# Interface mutations in a minibinder against a Mammaliicoccus sciuri DUF4313 protein

The starting design was a 65-residue, three-helix minibinder modelled against the strands and adjoining loops of a DUF4313 domain-containing protein from Mammaliicoccus sciuri.

Target sequence: MLKVKFMNNEFELVKAKYNNGRLAILLAEEMDGMKMIAESISVNIPEARFFREMSGEDCENDCFVDHVDGFEYDEVIEWLLENDLIEPLKHFQAFGFAKSGFNNYIAVRFKEDKLKLMEDY

Starting design: LRETRFYRARARYFERHPERAPLWEAYKRVRDKVAAGEPLTDADRQTLAAVMEVNKQLIASGDHR

Predicted starting complex, target first:
Amino acid sequence: MLKVKFMNNEFELVKAKYNNGRLAILLAEEMDGMKMIAESISVNIPEARFFREMSGEDCENDCFVDHVDGFEYDEVIEWLLENDLIEPLKHFQAFGFAKSGFNNYIAVRFKEDKLKLMEDY
Amino acid sequence: LRETRFYRARARYFERHPERAPLWEAYKRVRDKVAAGEPLTDADRQTLAAVMEVNKQLIASGDHR
């Protein structure tokens, strides 16, 4: 179980898979012993590839980060970094870039040791 | 509790499945009970379990954007 504080509220991070096999990361809250999804950190953009996928690397720990209503996109990214959930983002490098609808998205790589602490949903 | 994107995705699911409207209404009542600190009944737990299955469907399909 991986408990986090997201924007002044306590949640549990859980992991799942989209139908295309890509990683999904979500915030859950507990209701009488059951985990109910409160928010998604990830977004599935099937038409976009991860940068390392183009070179044949395994990208199982990569996902695009969603926009979260009420927060700036950079705030969500900084939260991931501050909590040591993702690999560092070096200058001008993310793990992917996508445009979908009216929004731009970046991909991040979740740390394996953190993913192992997350329960499957 | 908040109207997150995921909450709106659940709402859209139930709009597309009006035969399940009683489940959606029951879920909203259970959320209110949890917020008020009220104990949940077995029927409330069954409601939560059914919504968990909807959550899993929404995640798998990516319909929660």

Binder helix 3 laid L48, V51 and M52 against a methionine patch (target M31, M34 and M36), while binder F6 and I59 met target L26 and I37. Binder R5, R8 and R45 formed salt bridges with target D66, D69 and D32, respectively.

All structures and binding changes were computed, not measured, and reflect how a structure prediction model rated each mutant's interface. Each mutant was built on and compared with the baseline, the best binder up to that point.

## 1. R45M+G62A

R45M+G62A was predicted to bind far worse than the starting design. Methionine still lay against target D32 and M34 but could not form the salt bridge with D32, while the new alanine met target Y18. The lost charge pair was a plausible cause, although neither mutation was tested alone.

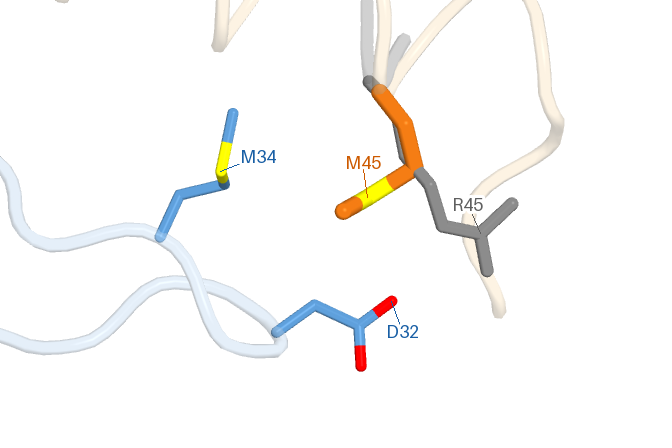
R45M beside target D32 and M34, with the old side chain in gray, the new in orange and target residues in blue. The close-ups each come from a single predicted structure, whose polar contacts are dashed; the description keeps to bonds found in a majority of the models.

## 2. G62L+R65L

Predicted affinity decreased with G62L+R65L. Binder L62 only grazed target Y18 and N44, and L65 gave up the arginine's contact with target V43. Neither leucine found a surface to cover, and new hydrogen bonds from binder H64 to target N44 and S100 apparently did not compensate.

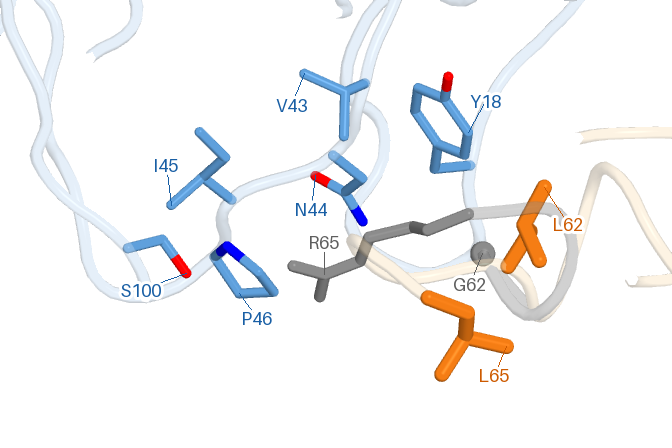
G62L+R65L with target Y18, V43, N44 and S100.

## 3. I59V+S61T

The modelled interaction got weaker with I59V+S61T. Valine, one carbon smaller than isoleucine, retained target L26 and Y121 but no longer reached I37. Binder position 61 stayed marginal to the interface, making the valine the likelier cause.

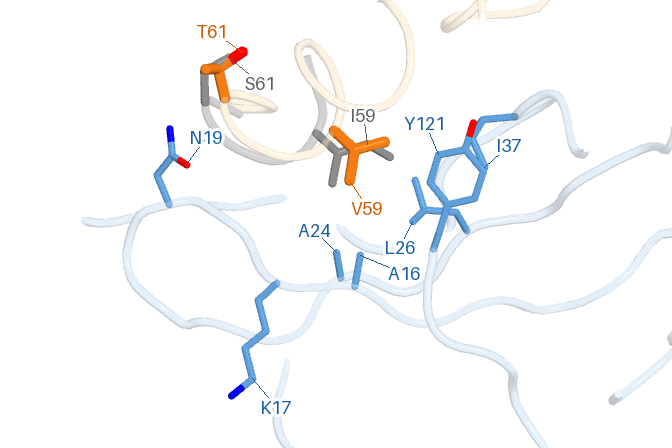
I59V+S61T with target N19, L26, I37 and Y121.

## 4. L1F+I59L

L1F+I59L was predicted to be strongly deleterious. Binder F1 found no lasting partner, and L59 kept target L26 but exchanged I37 and Y121 for Y18. Because leucine and isoleucine differ only in branching, shape may have mattered here as well as hydrophobicity.

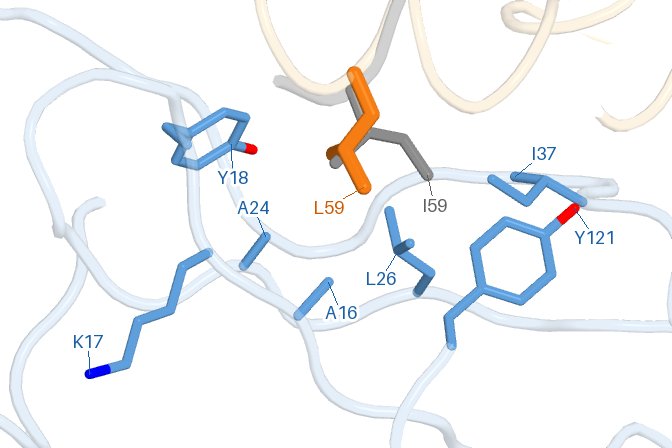
I59L with target Y18, L26, I37 and Y121.

## 5. N55D+H64Y

N55D+H64Y was predicted to bind better and became the baseline. Where histidine had simply rested against target Y18, tyrosine contacted Y18 and S40 and hydrogen-bonded to both and to the S42 backbone. Binder D55 traded a hydrogen bond to target Y121 for one to the I37 backbone, a suitable role for a carboxylate acceptor. Either mutation, or both, could have supplied the gain.

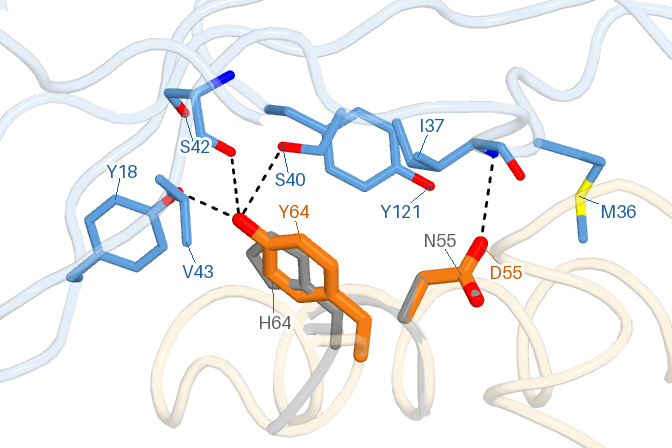
N55D+H64Y with target Y18, I37, S40, S42 and Y121.

## 6. Y27F+M52H+Y64F

Y27F+M52H+Y64F lowered predicted affinity relative to the new baseline. Binder F64 stayed against target Y18 and S40 but, lacking a hydroxyl, made none of the tyrosine's hydrogen bonds. That loss may have outweighed the closer contact of binder F27 with target M36 and the hydrogen bonds from binder H52 to target K35 and Y121.

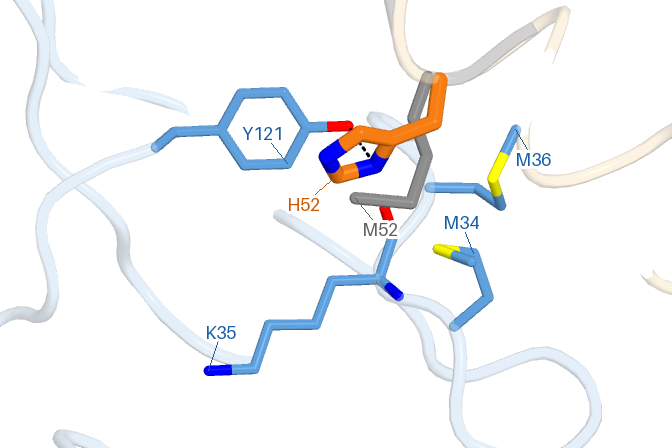
M52H with target M34, K35, M36 and Y121.

## 7. L48A+R65F

With L48A+R65F, the modelled interaction got much weaker. Leucine had spanned target M31, M34 and M36, whereas alanine reached only M34. Binder F65 remained on target V43 without the arginine's hydrogen bonds to N44 and S100, so both sites lost contacts.

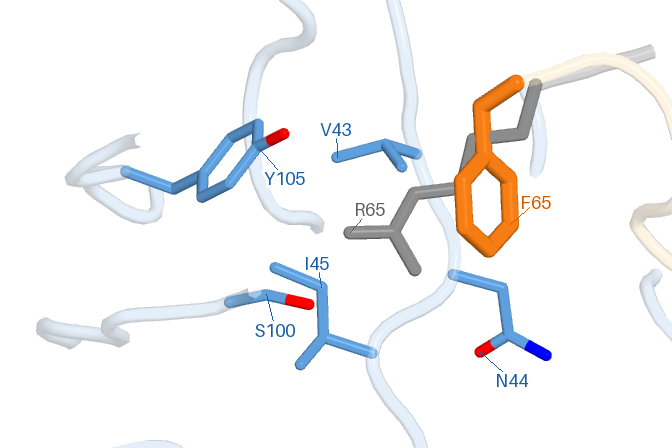
R65F with target V43, N44 and S100.

## 8. D55G+R65P

D55G+R65P was predicted to be neutral and was not carried forward. Neither new residue held a stable contact, so the hydrogen bonds from these positions to target I37, N44 and S100 appeared dispensable. This pointed to L48A as the likelier source of the preceding loss.

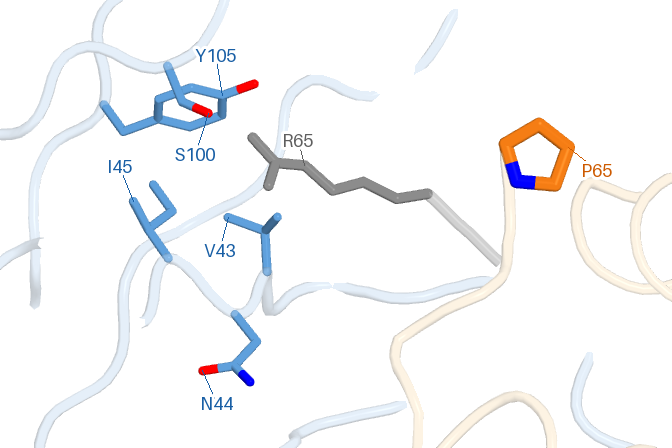
R65P with target V43, N44 and S100.

## 9. R10Y+M52Q+V54I

Predicted affinity increased with R10Y+M52Q+V54I, and all three mutations joined the baseline. Binder Q52 stayed against target M36 and added a hydrogen bond to the K35 backbone, suggesting that its amide suited this strand. Binder D55 also gained a hydrogen bond to target Y121. However, binder Y10 lost the arginine's bond to target I37 and binder I54 made no lasting contact, and no mutation could be credited individually.

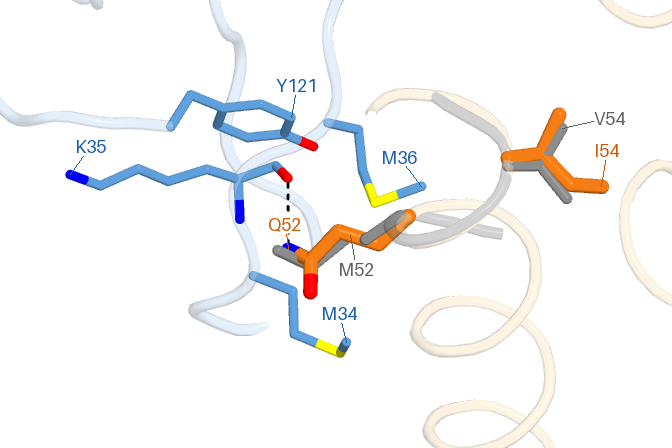
M52Q+V54I with target M34, K35, M36 and Y121.

## 10. T4L+I59F

T4L+I59F was predicted to bind much worse than the updated baseline. Leucine met target F11 in place of the threonine's hydrogen bond to the A38 backbone. Phenylalanine kept target L26 but left Y121 for A16, K17, Y18 and A24. Binder F6 meanwhile lost target L26, as though the bulkier residues had disturbed the seating of helix 1.

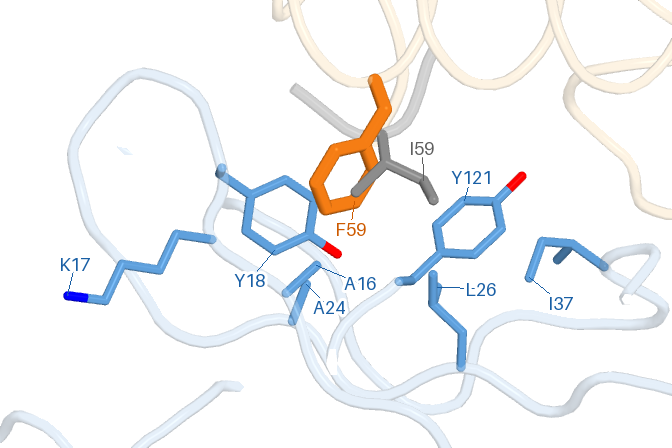
I59F with target A16, K17, Y18, A24, L26 and Y121.

## 11. R2H+F6M+L48I

R2H+F6M+L48I was predicted to be deleterious. Histidine dropped the hydrogen bond to target N9, and methionine kept target I37 without reaching L26 as the aromatic ring had. Binder I48 still touched the whole methionine patch, so the clearest losses lay at the other two positions.

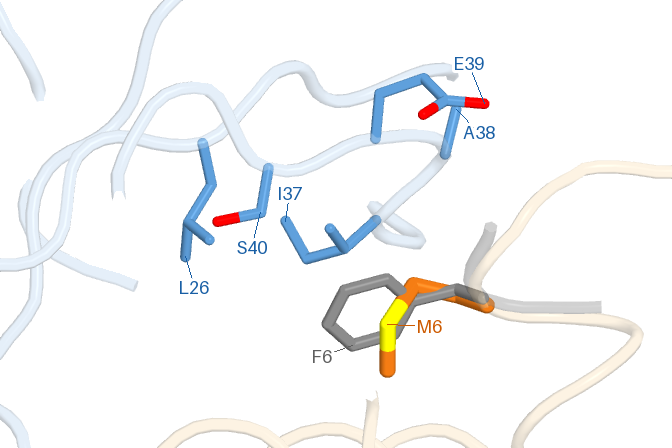
F6M with target L26, I37 and A38.

## 12. R5Y+L48F+I59K

Predicted affinity fell sharply with R5Y+L48F+I59K. The binder could not be placed reliably, so its new contacts were unknown. Removing the charge that paired with target D66, crowding the methionine patch and putting lysine beside hydrophobic target L26 were all possible causes.

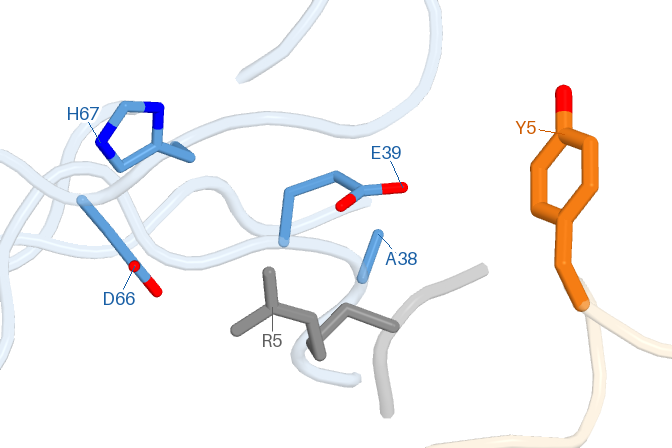
R5Y laid onto the baseline's pose, with target A38, E39, D66 and H67.

## 13. R20Q+D55Q

R20Q+D55Q made the modelled interaction far weaker. Binder position 20 had no stable target contact before or after, and Q55 preserved the aspartate's hydrogen bonds to target I37 and Y121. Elsewhere, binder L48 lost target M36, but the contacts did not explain so large a decrease.

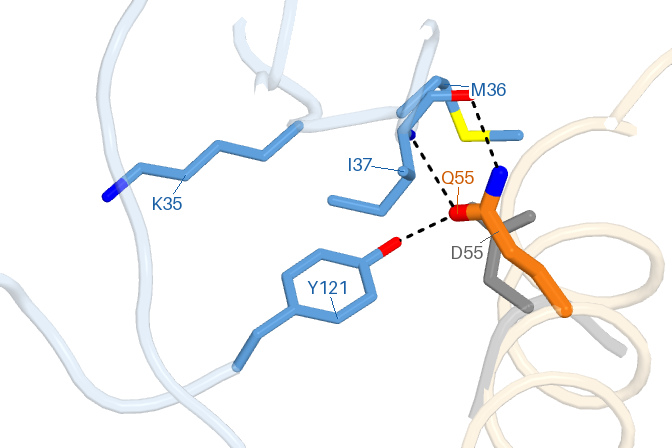
D55Q with target I37 and Y121.

## 14. L1Q+L48V+A60D

The L1Q+L48V+A60D mutant was predicted to bind far worse. The shorter valine no longer reached target M31, and binder D60 retained only part of the alanine's backbone hydrogen bonding with target N19. Either loss could have contributed, while binder position 1 remained peripheral.

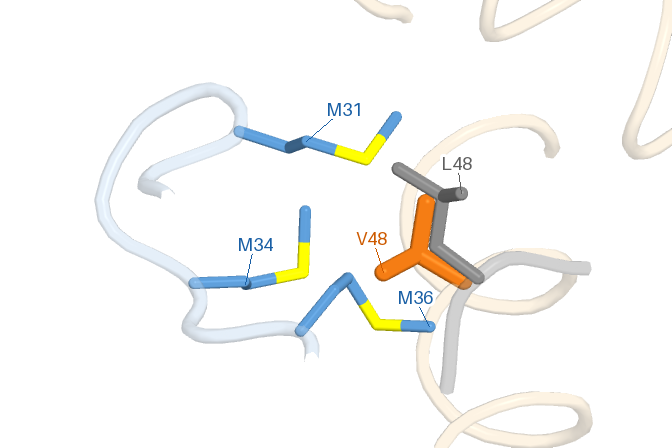
L48V with target M31, M34 and M36.

## 15. A49M+Q52N+D55E

A49M+Q52N+D55E was predicted to be highly deleterious. Local contacts nevertheless grew: methionine met target M34, asparagine added a hydrogen bond to target Y121, and glutamate reached target M36. Binder R5 and F6, however, lost their backbone hydrogen bonds to target A38. Together with D55Q, this suggested that a longer side chain fitted poorly at binder position 55.

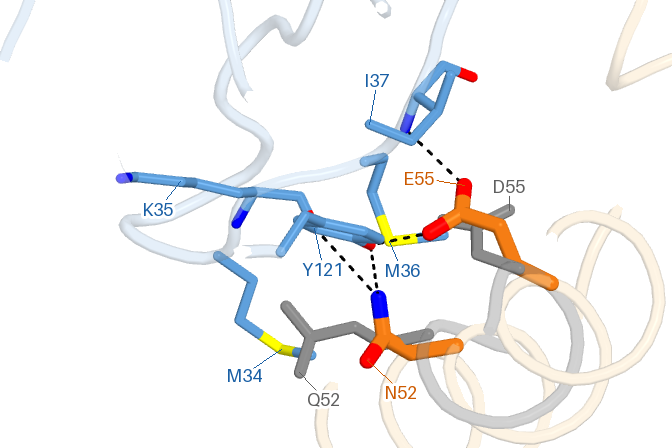
Q52N+D55E with target K35, M36, I37 and Y121.

## 16. Q52W+K56Q+Y64W

Q52W+K56Q+Y64W greatly decreased predicted affinity. No dependable arrangement of the complex emerged, leaving the cause uncertain. The tryptophans may have been too bulky for the sites where glutamine and tyrosine had formed hydrogen bonds.

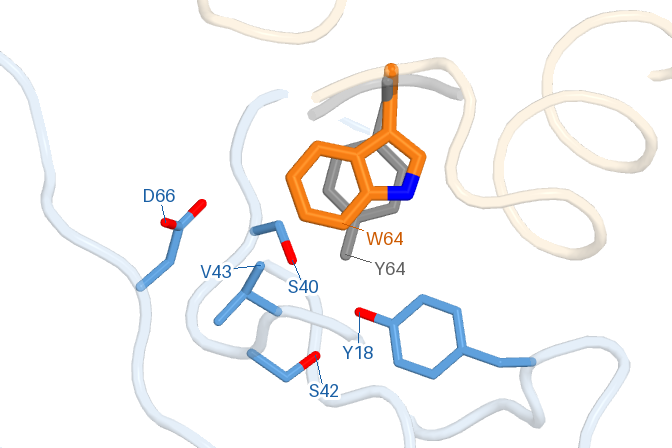
Y64W with target Y18, S40 and S42.

## What the predictions favored

The best design was mutant 9, which carried R10Y+M52Q+V54I+N55D+H64Y. It had a confidently modelled interface and was predicted to bind far better than the starting design.

Final design: LRETRFYRAYARYFERHPERAPLWEAYKRVRDKVAAGEPLTDADRQTLAAVQEIDKQLIASGDYR

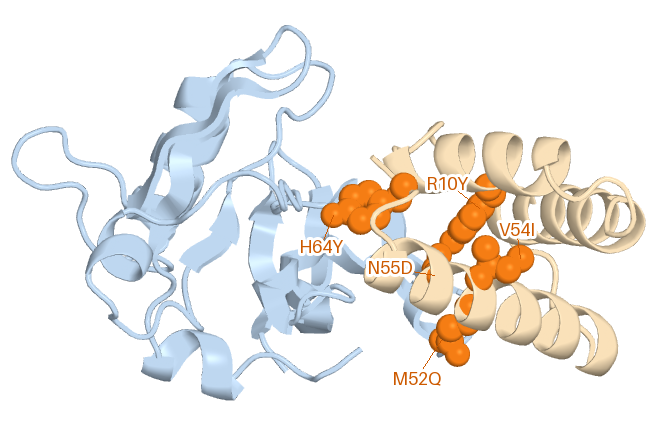
The final complex, with the target in pale blue, the binder in pale orange and side chains that differ from the start as orange spheres.

The predictions favored closely fitted hydrophobic side chains: binder L48 across target M31, M34 and M36, binder I59 against target L26 and Y121, and binder F6 on target L26 and I37. Every mutant that altered one of these was predicted to bind worse, although each carried other mutations too.

Around them, the favored polar residues bonded to the target's backbone: binder T4, Q52, D55 and Y64 to target A38, K35, I37 and S42, respectively. The tyrosine also engaged target Y18 and S40, and binder R5, R8 and R45 kept their pairings with target aspartates. Binder R65 appeared less important.

Within the limits of combined mutations, the predictions argued against resizing or rebranching binder residues 48 and 59, removing the hydroxyl at 64 or the charge at 45, and introducing tryptophans at 52 and 64. Binder position 55 seemed best kept short, since glycine was tolerated whereas glutamine and glutamate accompanied large predicted losses.